Nanobody mutants against a bacterial XRE family transcriptional regulator

The target is a bacterial XRE family transcriptional regulator, with the sequence: MTKKELIGARIKSLRNSKNITQEQLSERTGINPKYLSSIERGKENPTLNTLIRLSETLDVDLWEVFEFVQEESPVMRKNLLISLINEANDEQLKLAVKIFRAIMH

The starting binder is a nanobody, numbered sequentially along its chain rather than by an antibody scheme: QVQLVESGGGLVRPGGSLRLSCAASGSIFGLSRMGWYRQAPGKQRELVARILTDGTTNYADSVKGRFTISRDNAKNAVYLQMNSLKPEDTAVYYCNARNVLLRGGDYWGQGTQVTVSS

In silico complex, binder last:
């Protein structure tokens, strides 16, 4: 995925997590609906002002827009950990348990 | 740290008007998206109105055409003009601020009671 596709997918994910439709977000931000759809599909290079307006409307911090879905969301972090656990051999699992317990106390 | 203090709540008859004010203390008010939320007894807190740092406003459908949010960055204040008040507008109204350029979520005031009753 390109950087623009990662950012667009993140914006879509944030909007969906708030139960907001593209039409509602377009109305609240004043962003053209087709342009918003193109942003979410990674087809646009939105300005800093556009990203700020989206963040303020979605009640998220600007840095969250750049938190790519691979490892940065709580759900994606959990899914990555599950995937790593499923691929780990017994030695890796023993070490992972020790490390995880030290973090958790 | 931002402190928010609401004022202007009270008891009003249906069809009446109130003007809520929110005074902000601390730095960086002009860089904050401001908003008003409300919570009626037994209900979830809901957005009433939001004013973005660029002046763009949005409103809950239930208050469109009746309520107007505005801000005065020189006075570090945000206002909610509430006209044509209805009993269903009865709630505690909270001022809210978020600076999306920082980490740390929203800041909230303590709230002011608005009661619309005949």
């Amino acid at each position: 995925m390109t950087k623009k596709e990662l950012i667009g997918a993140r914006i879509k994910s944030l909007r969906n997590s708030k139960n907001i439709t593209q039409e509602q977000l377009s109305e609240r931000t004043g962003i053209n609906p087709k342009y918003l759809s193109s942003i979410e599909r990674g087809k646009e290079n939105p300005t800093l002002n556009t990203l700020i307006r989206l963040s303020e409307t979605l009640d998220v911090d600007l840095w969250e827009v750049f938190e790519f879905v691979q490892e940065e969301s709580p759900v994606m972090r959990k899914n990555l950990l599950i995937s790593l656990i499923n691929e780990a051999n017994d030695e890796q699992l023993k070490l992972a348990v020790k490390i995880f317990r030290a973090i958790m106390h | 740290q931002v402190q928010l203090v609401e004022s202007g709540g009270g008891l009003v008859r249906p069809g009446g008007s109130l003007r809520l004010s929110c005074a902000a203390s601390g730095s960086i008010f002009g860089l904050s998206r401001m908003g008003w939320y409300r919570q009626a007894p037994g209900k979830q807190r809901e957005l009433v109105a939001r004013i973005l740092t660029d002046g763009t406003t949005n409103y809950a459908d239930s208050v469109k055409g009746r309520f107007t949010i505005s801000r005065d960055n020189a006075k570090n204040a945000v206002y909610l003009q509430m006209n044509s008040l209805k009993p269903e507008d009865t709630a505690v109204y909270y001022c809210n601020a978020r600076n999306v350029l920082l980490r740390g979520g929203d800041y909230w005031g303590q709230g002011t009671q608005v009661t619309v009753s005949s």

All structures and effects on binding described here are computed predictions that only experiments could confirm.

The first mutant, N99Q+R103Y in the binder's CDR3, is inferior to the starting design by the score. Q99, like N99, only grazes target D61, and Y103 lies against target W63 as R103 does. Binder L101 even gains a contact with target L62. The contacts do not explain the decline, and neither edit can be blamed separately.

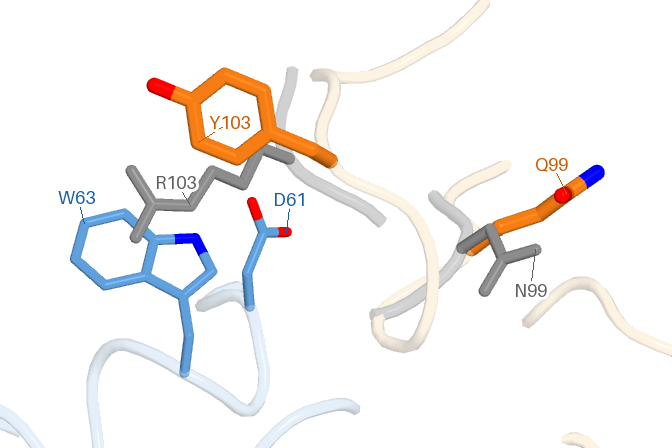
N99Q+R103Y beside target D61 and W63, with old side chains in gray, new ones in orange and target residues in blue. Only one of the repeated predictions is pictured each time, with dashes for its possible hydrogen bonds; the text counts only contacts that most of the models share.

R50N, in CDR2, is also inferior by the score. Binder R50 rests on target T57, hydrogen bonds to its backbone and forms a salt bridge with target D59. N50 holds no steady contact, and binder L52 loses its packing against target R53. Asparagine probably lacks both the reach and the positive charge that this acidic site favors.

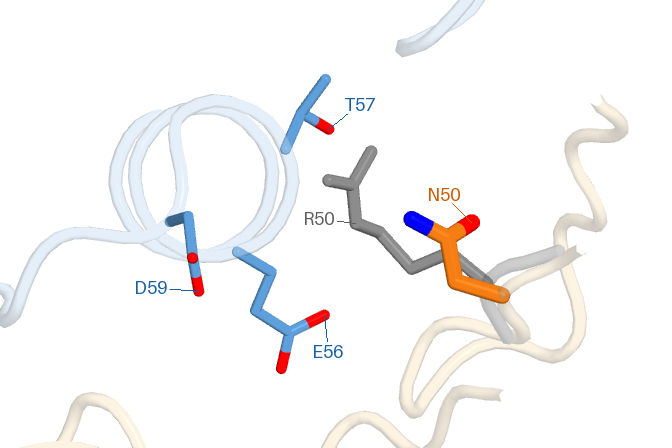
R50N with target E56, T57 and D59.

By the score, the CDR3 mutant V100L is far inferior. Binder V100 nestles against target S55, E56 and D61, while its backbone hydrogen bonds to that of target L62. With leucine, the complex can no longer be modelled with confidence. One extra carbon and a shifted branch point may be enough to push the two backbones apart.

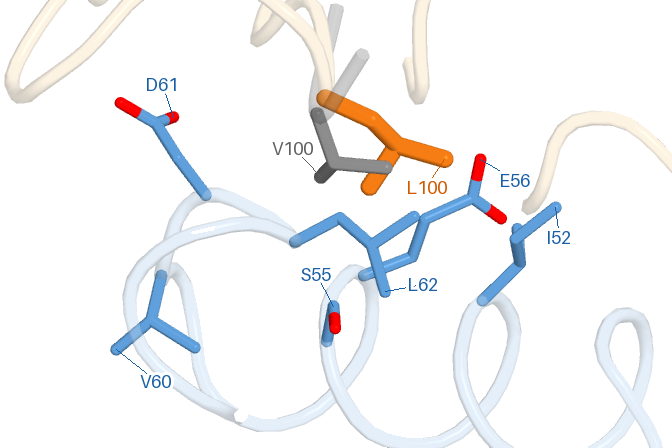
V100L laid onto the earlier design's pose, with target I52, S55, E56, V60, D61 and L62.

I28T+T53S is superior by the score and becomes the best design so far, so both edits are carried forward. Binder position 28, in CDR1, has no lasting target contact as either isoleucine or threonine. In CDR2, T53 packs against target E56 and hydrogen bonds to it through both backbone and side chain; S53 keeps these bonds but gives up the packing. Losing a methyl group might ease the fit, but the contacts show no clear gain, and the credit cannot be divided between the edits.

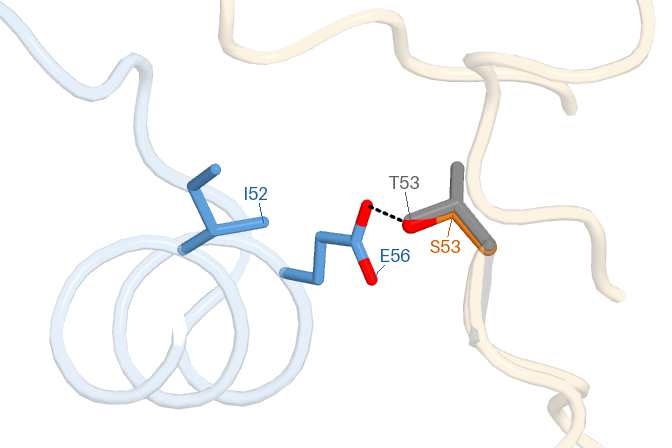
T53S with target I52 and E56.

The CDR1 edit R33N gives a mutant far inferior by the score to the best design so far. Binder R33 lies along target E56, hydrogen bonds to its backbone and pairs with the negative charge of target D59. No reliable binding position emerges for N33, which suggests that a short, neutral amide cannot replace an arginine spanning both residues.

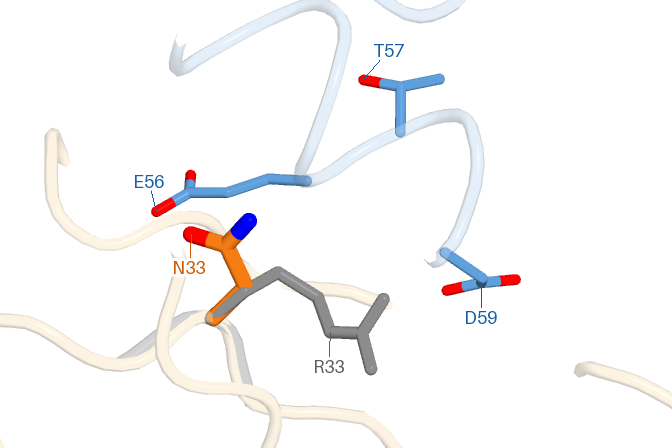
R33N laid onto the earlier design's pose, with target E56, T57 and D59.

S53R+T56S, both in CDR2, is far inferior by the score. Before the edits, binder S53 hydrogen bonds to target E56, whereas binder T56 only brushes target R28 and R53. The mutant's placement is too uncertain to assign contacts. Arginine could in principle pair with a glutamate, but it may be too long for a spot that serine already bridges. The paired edits leave that explanation unproven.

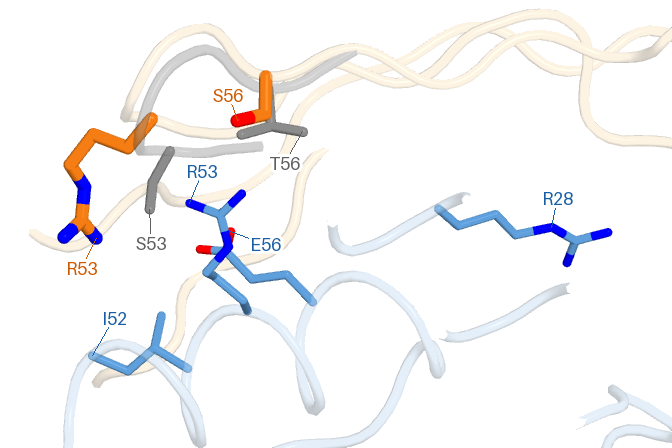
S53R+T56S laid onto the earlier design's pose, with target R28, I52, R53 and E56.

S53G alone likewise proves far inferior by the score, with no dependable model of the complex. Glycine keeps the backbone group through which binder S53 bonds to target E56, but removes the hydroxyl and makes the loop more flexible. Small size by itself appears insufficient here.

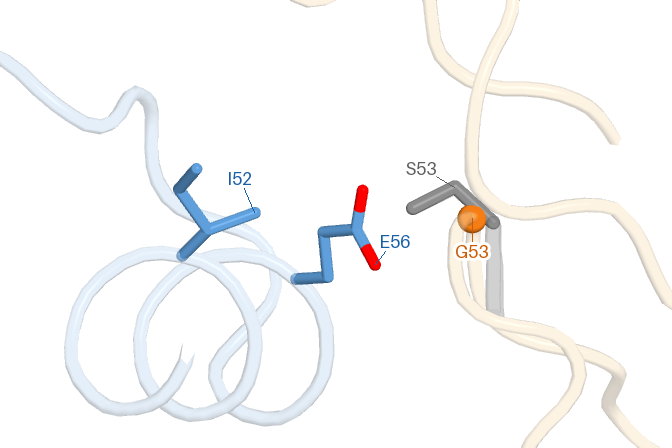
S53G with target I52 and E56.

The score rates S53V far inferior as well, and its docking is again uncertain. Valine has nearly the shape of the original threonine, but cannot offer target E56 a side-chain hydrogen bond. Since serine and threonine both support a defined interface, while glycine and valine do not, the hydroxyl is the likely requirement at binder position 53.

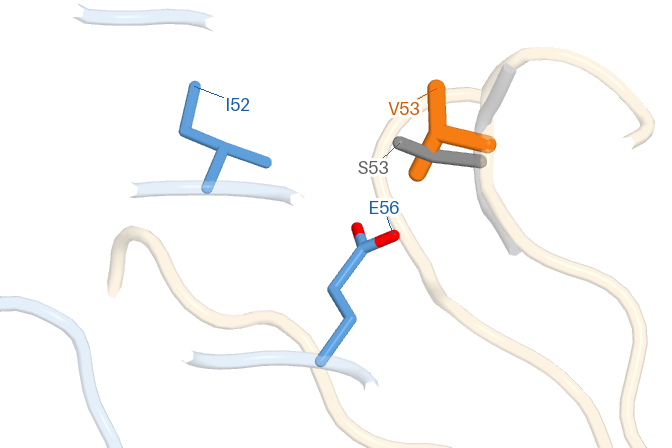
S53V laid onto the earlier design's pose, with target I52 and E56.

N99G, in CDR3, is far inferior by the score and leaves the binder without a trustworthy placement. Binder N99 hardly meets target D61, so lost contacts do not account for so large an effect. It does sit between R98 and V100, which both engage the target, and glycine may loosen the backbone that positions them.

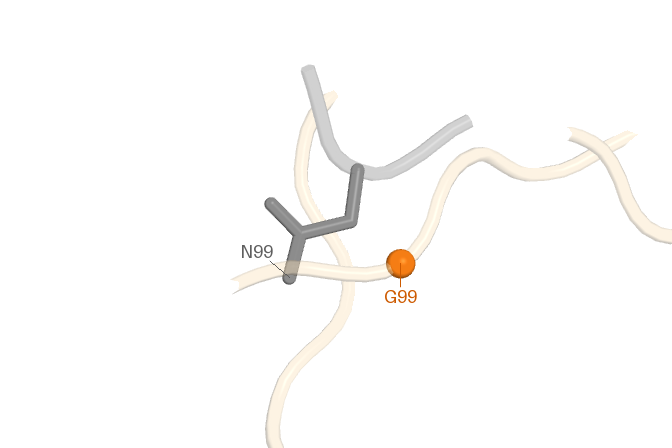
N99G laid onto the earlier design's pose, with no target residue close enough to be drawn.

For R33H+N58S, the result by the score is far inferior. The edits replace binder R33, which engages target E56 and D59, and CDR2 residue N58, which leans on target R28 and hydrogen bonds to its backbone. No convincing complex is predicted. Histidine is shorter than arginine and mostly uncharged, so loss of the salt bridge is a plausible cause, although N58S may contribute.

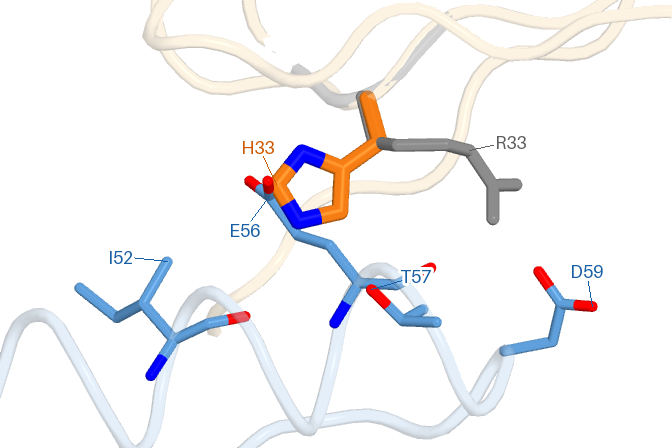
R33H laid onto the earlier design's pose, with target I52, E56, T57 and D59.

V100L, now made in the design carrying I28T+T53S, is again far inferior by the score. Valine's packing against target S55, E56 and D61 and its backbone bond to target L62 give way to an unresolved placement. The intolerance of leucine thus holds in both backgrounds.

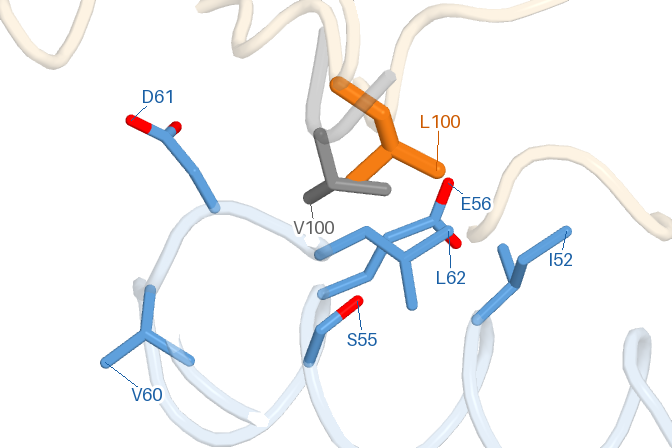
V100L with target I52, S55, E56, V60, D61 and L62.

With V100H, the mutant is far inferior by the score, and its position on the target cannot be predicted reliably. Histidine brings a polar ring to the site that binder V100 fills beside target S55, E56 and D61. As both a larger aliphatic residue and a larger polar one fare badly, limited space is the simplest shared explanation.

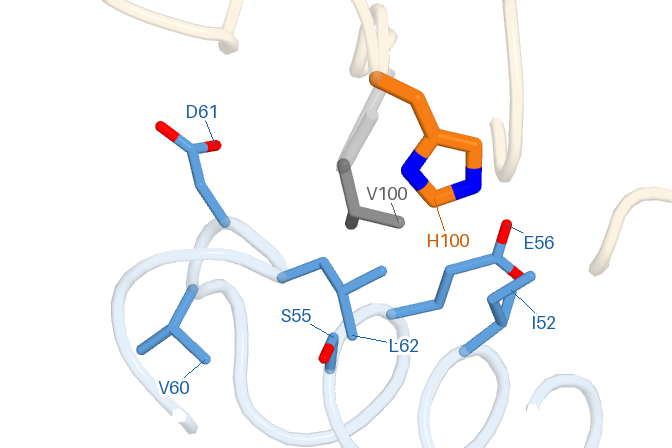
V100H laid onto the earlier design's pose, with target I52, S55, E56, V60, D61 and L62.

R33Y is far inferior by the score and also yields no credible complex. Tyrosine is long and can donate a hydrogen bond, but its rigid, neutral ring cannot form the salt bridge that binder R33 makes with target D59. Every replacement tried here gives up a dependable positive charge, pointing to that charge, together with arginine's reach, as the likely need.

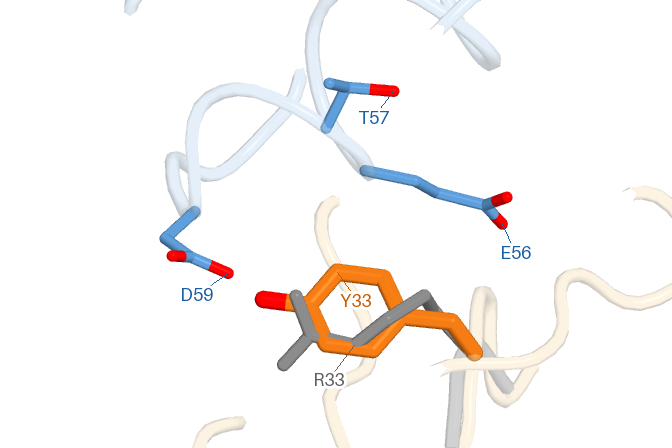
R33Y laid onto the earlier design's pose, with target E56, T57 and D59.

The CDR3 mutant R98K is about level by the score with the best design so far, and is not carried forward. Like binder R98, K98 packs against target D59 and V60 and forms a salt bridge with target D61. Only the hydrogen bond to the D59 backbone disappears. That bond seems dispensable when a long, positively charged side chain remains.

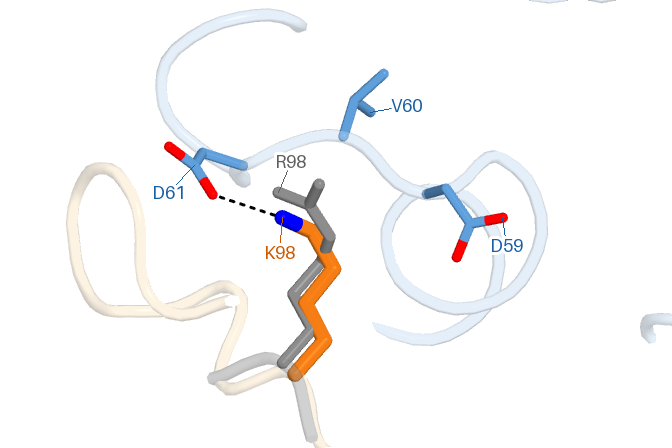
R98K with target D59, V60 and D61.

N58W, in CDR2, is superior by the score and is retained in the best design so far. Binder N58 touches target R28 and hydrogen bonds to its backbone; W58 gives up that bond and packs against both target E27 and R28. Elsewhere, binder R50 stops packing on target T57, and two like-charge pairs appear: binder D61 near target E27, and binder D106 near target D59. The broad indole ring, well suited to lying against long side chains, apparently outweighs these costs.

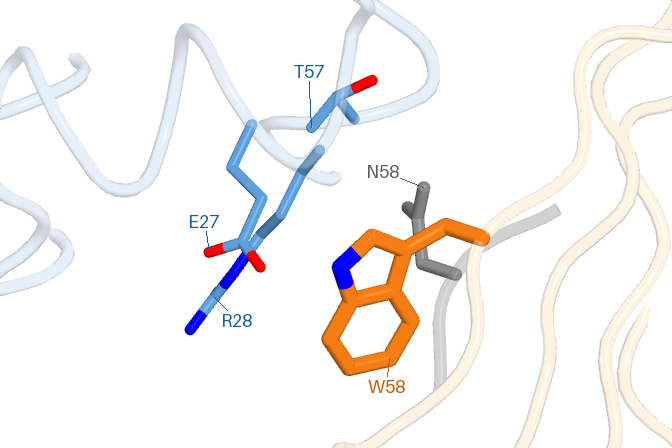
N58W with target E27, R28 and T57.

By the score, T56D in CDR2 is inferior to the design carrying W58. Binder T56 now only skims target T29 and R53, whereas D56 packs against target R53 and forms a salt bridge with it. The added contacts do not explain the decline. Possibly the new charge is costly to strip of water, or competes with binder D54, which pairs with the same arginine in the starting design.

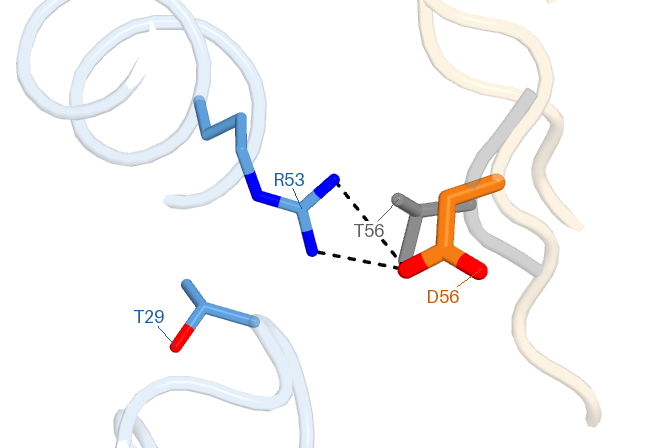
T56D with target T29 and R53.

T56Y is superior by the score, and the edit is kept. Where binder T56 scarcely reaches the target, Y56 packs against target R28, T29, G30 and R53 and hydrogen bonds to the backbones of target E27 and G30. Target E27 meanwhile loses its packing with binder W58 and its salt bridge with framework residue K64, but is also no longer close to the like charge of binder D61. Tyrosine probably suits this helix end because its ring covers the surface while its hydroxyl reaches exposed backbone groups.

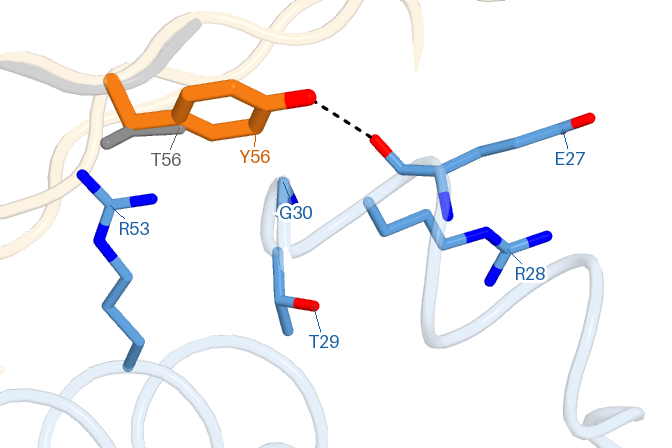
T56Y, with the old binder laid onto the new pose, beside target E27, R28, T29, G30 and R53.

The best design overall carries I28T+T53S+T56Y+N58W. It is far superior to the starting design by the score, and its interface is predicted with confidence. Its sequence is: QVQLVESGGGLVRPGGSLRLSCAASGSTFGLSRMGWYRQAPGKQRELVARILSDGYTWYADSVKGRFTISRDNAKNAVYLQMNSLKPEDTAVYYCNARNVLLRGGDYWGQGTQVTVSS

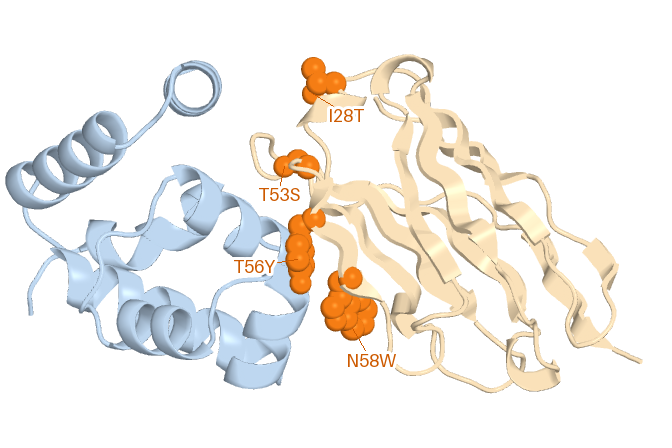
The whole final complex, with the target in pale blue, the binder in pale orange and side chains that differ from the start as orange spheres.

The predictions favor a binder that meets the target's acidic stretch of E56, D59 and D61 with long, positive side chains. Arginines at binder positions 33 and 50 share target D59 while bonding to the neighboring helix backbone, and either arginine or lysine at 98 serves target D61. Binder position 53 calls for a small hydroxyl-bearing residue facing target E56, and position 100 for a compact valine, whose backbone pairs with that of target L62. Binder L52 and D54, never varied, add packing and a salt bridge at target R53.

The room for predicted gains lies around target E27 to G30, where tyrosine at binder position 56 and tryptophan at 58 supply aromatic surface. The predictions argue against neutral replacements at binder positions 33 and 50, loss of the hydroxyl at 53, extra bulk at 100, glycine at 99, and aspartate at 56, even though it adds a salt bridge.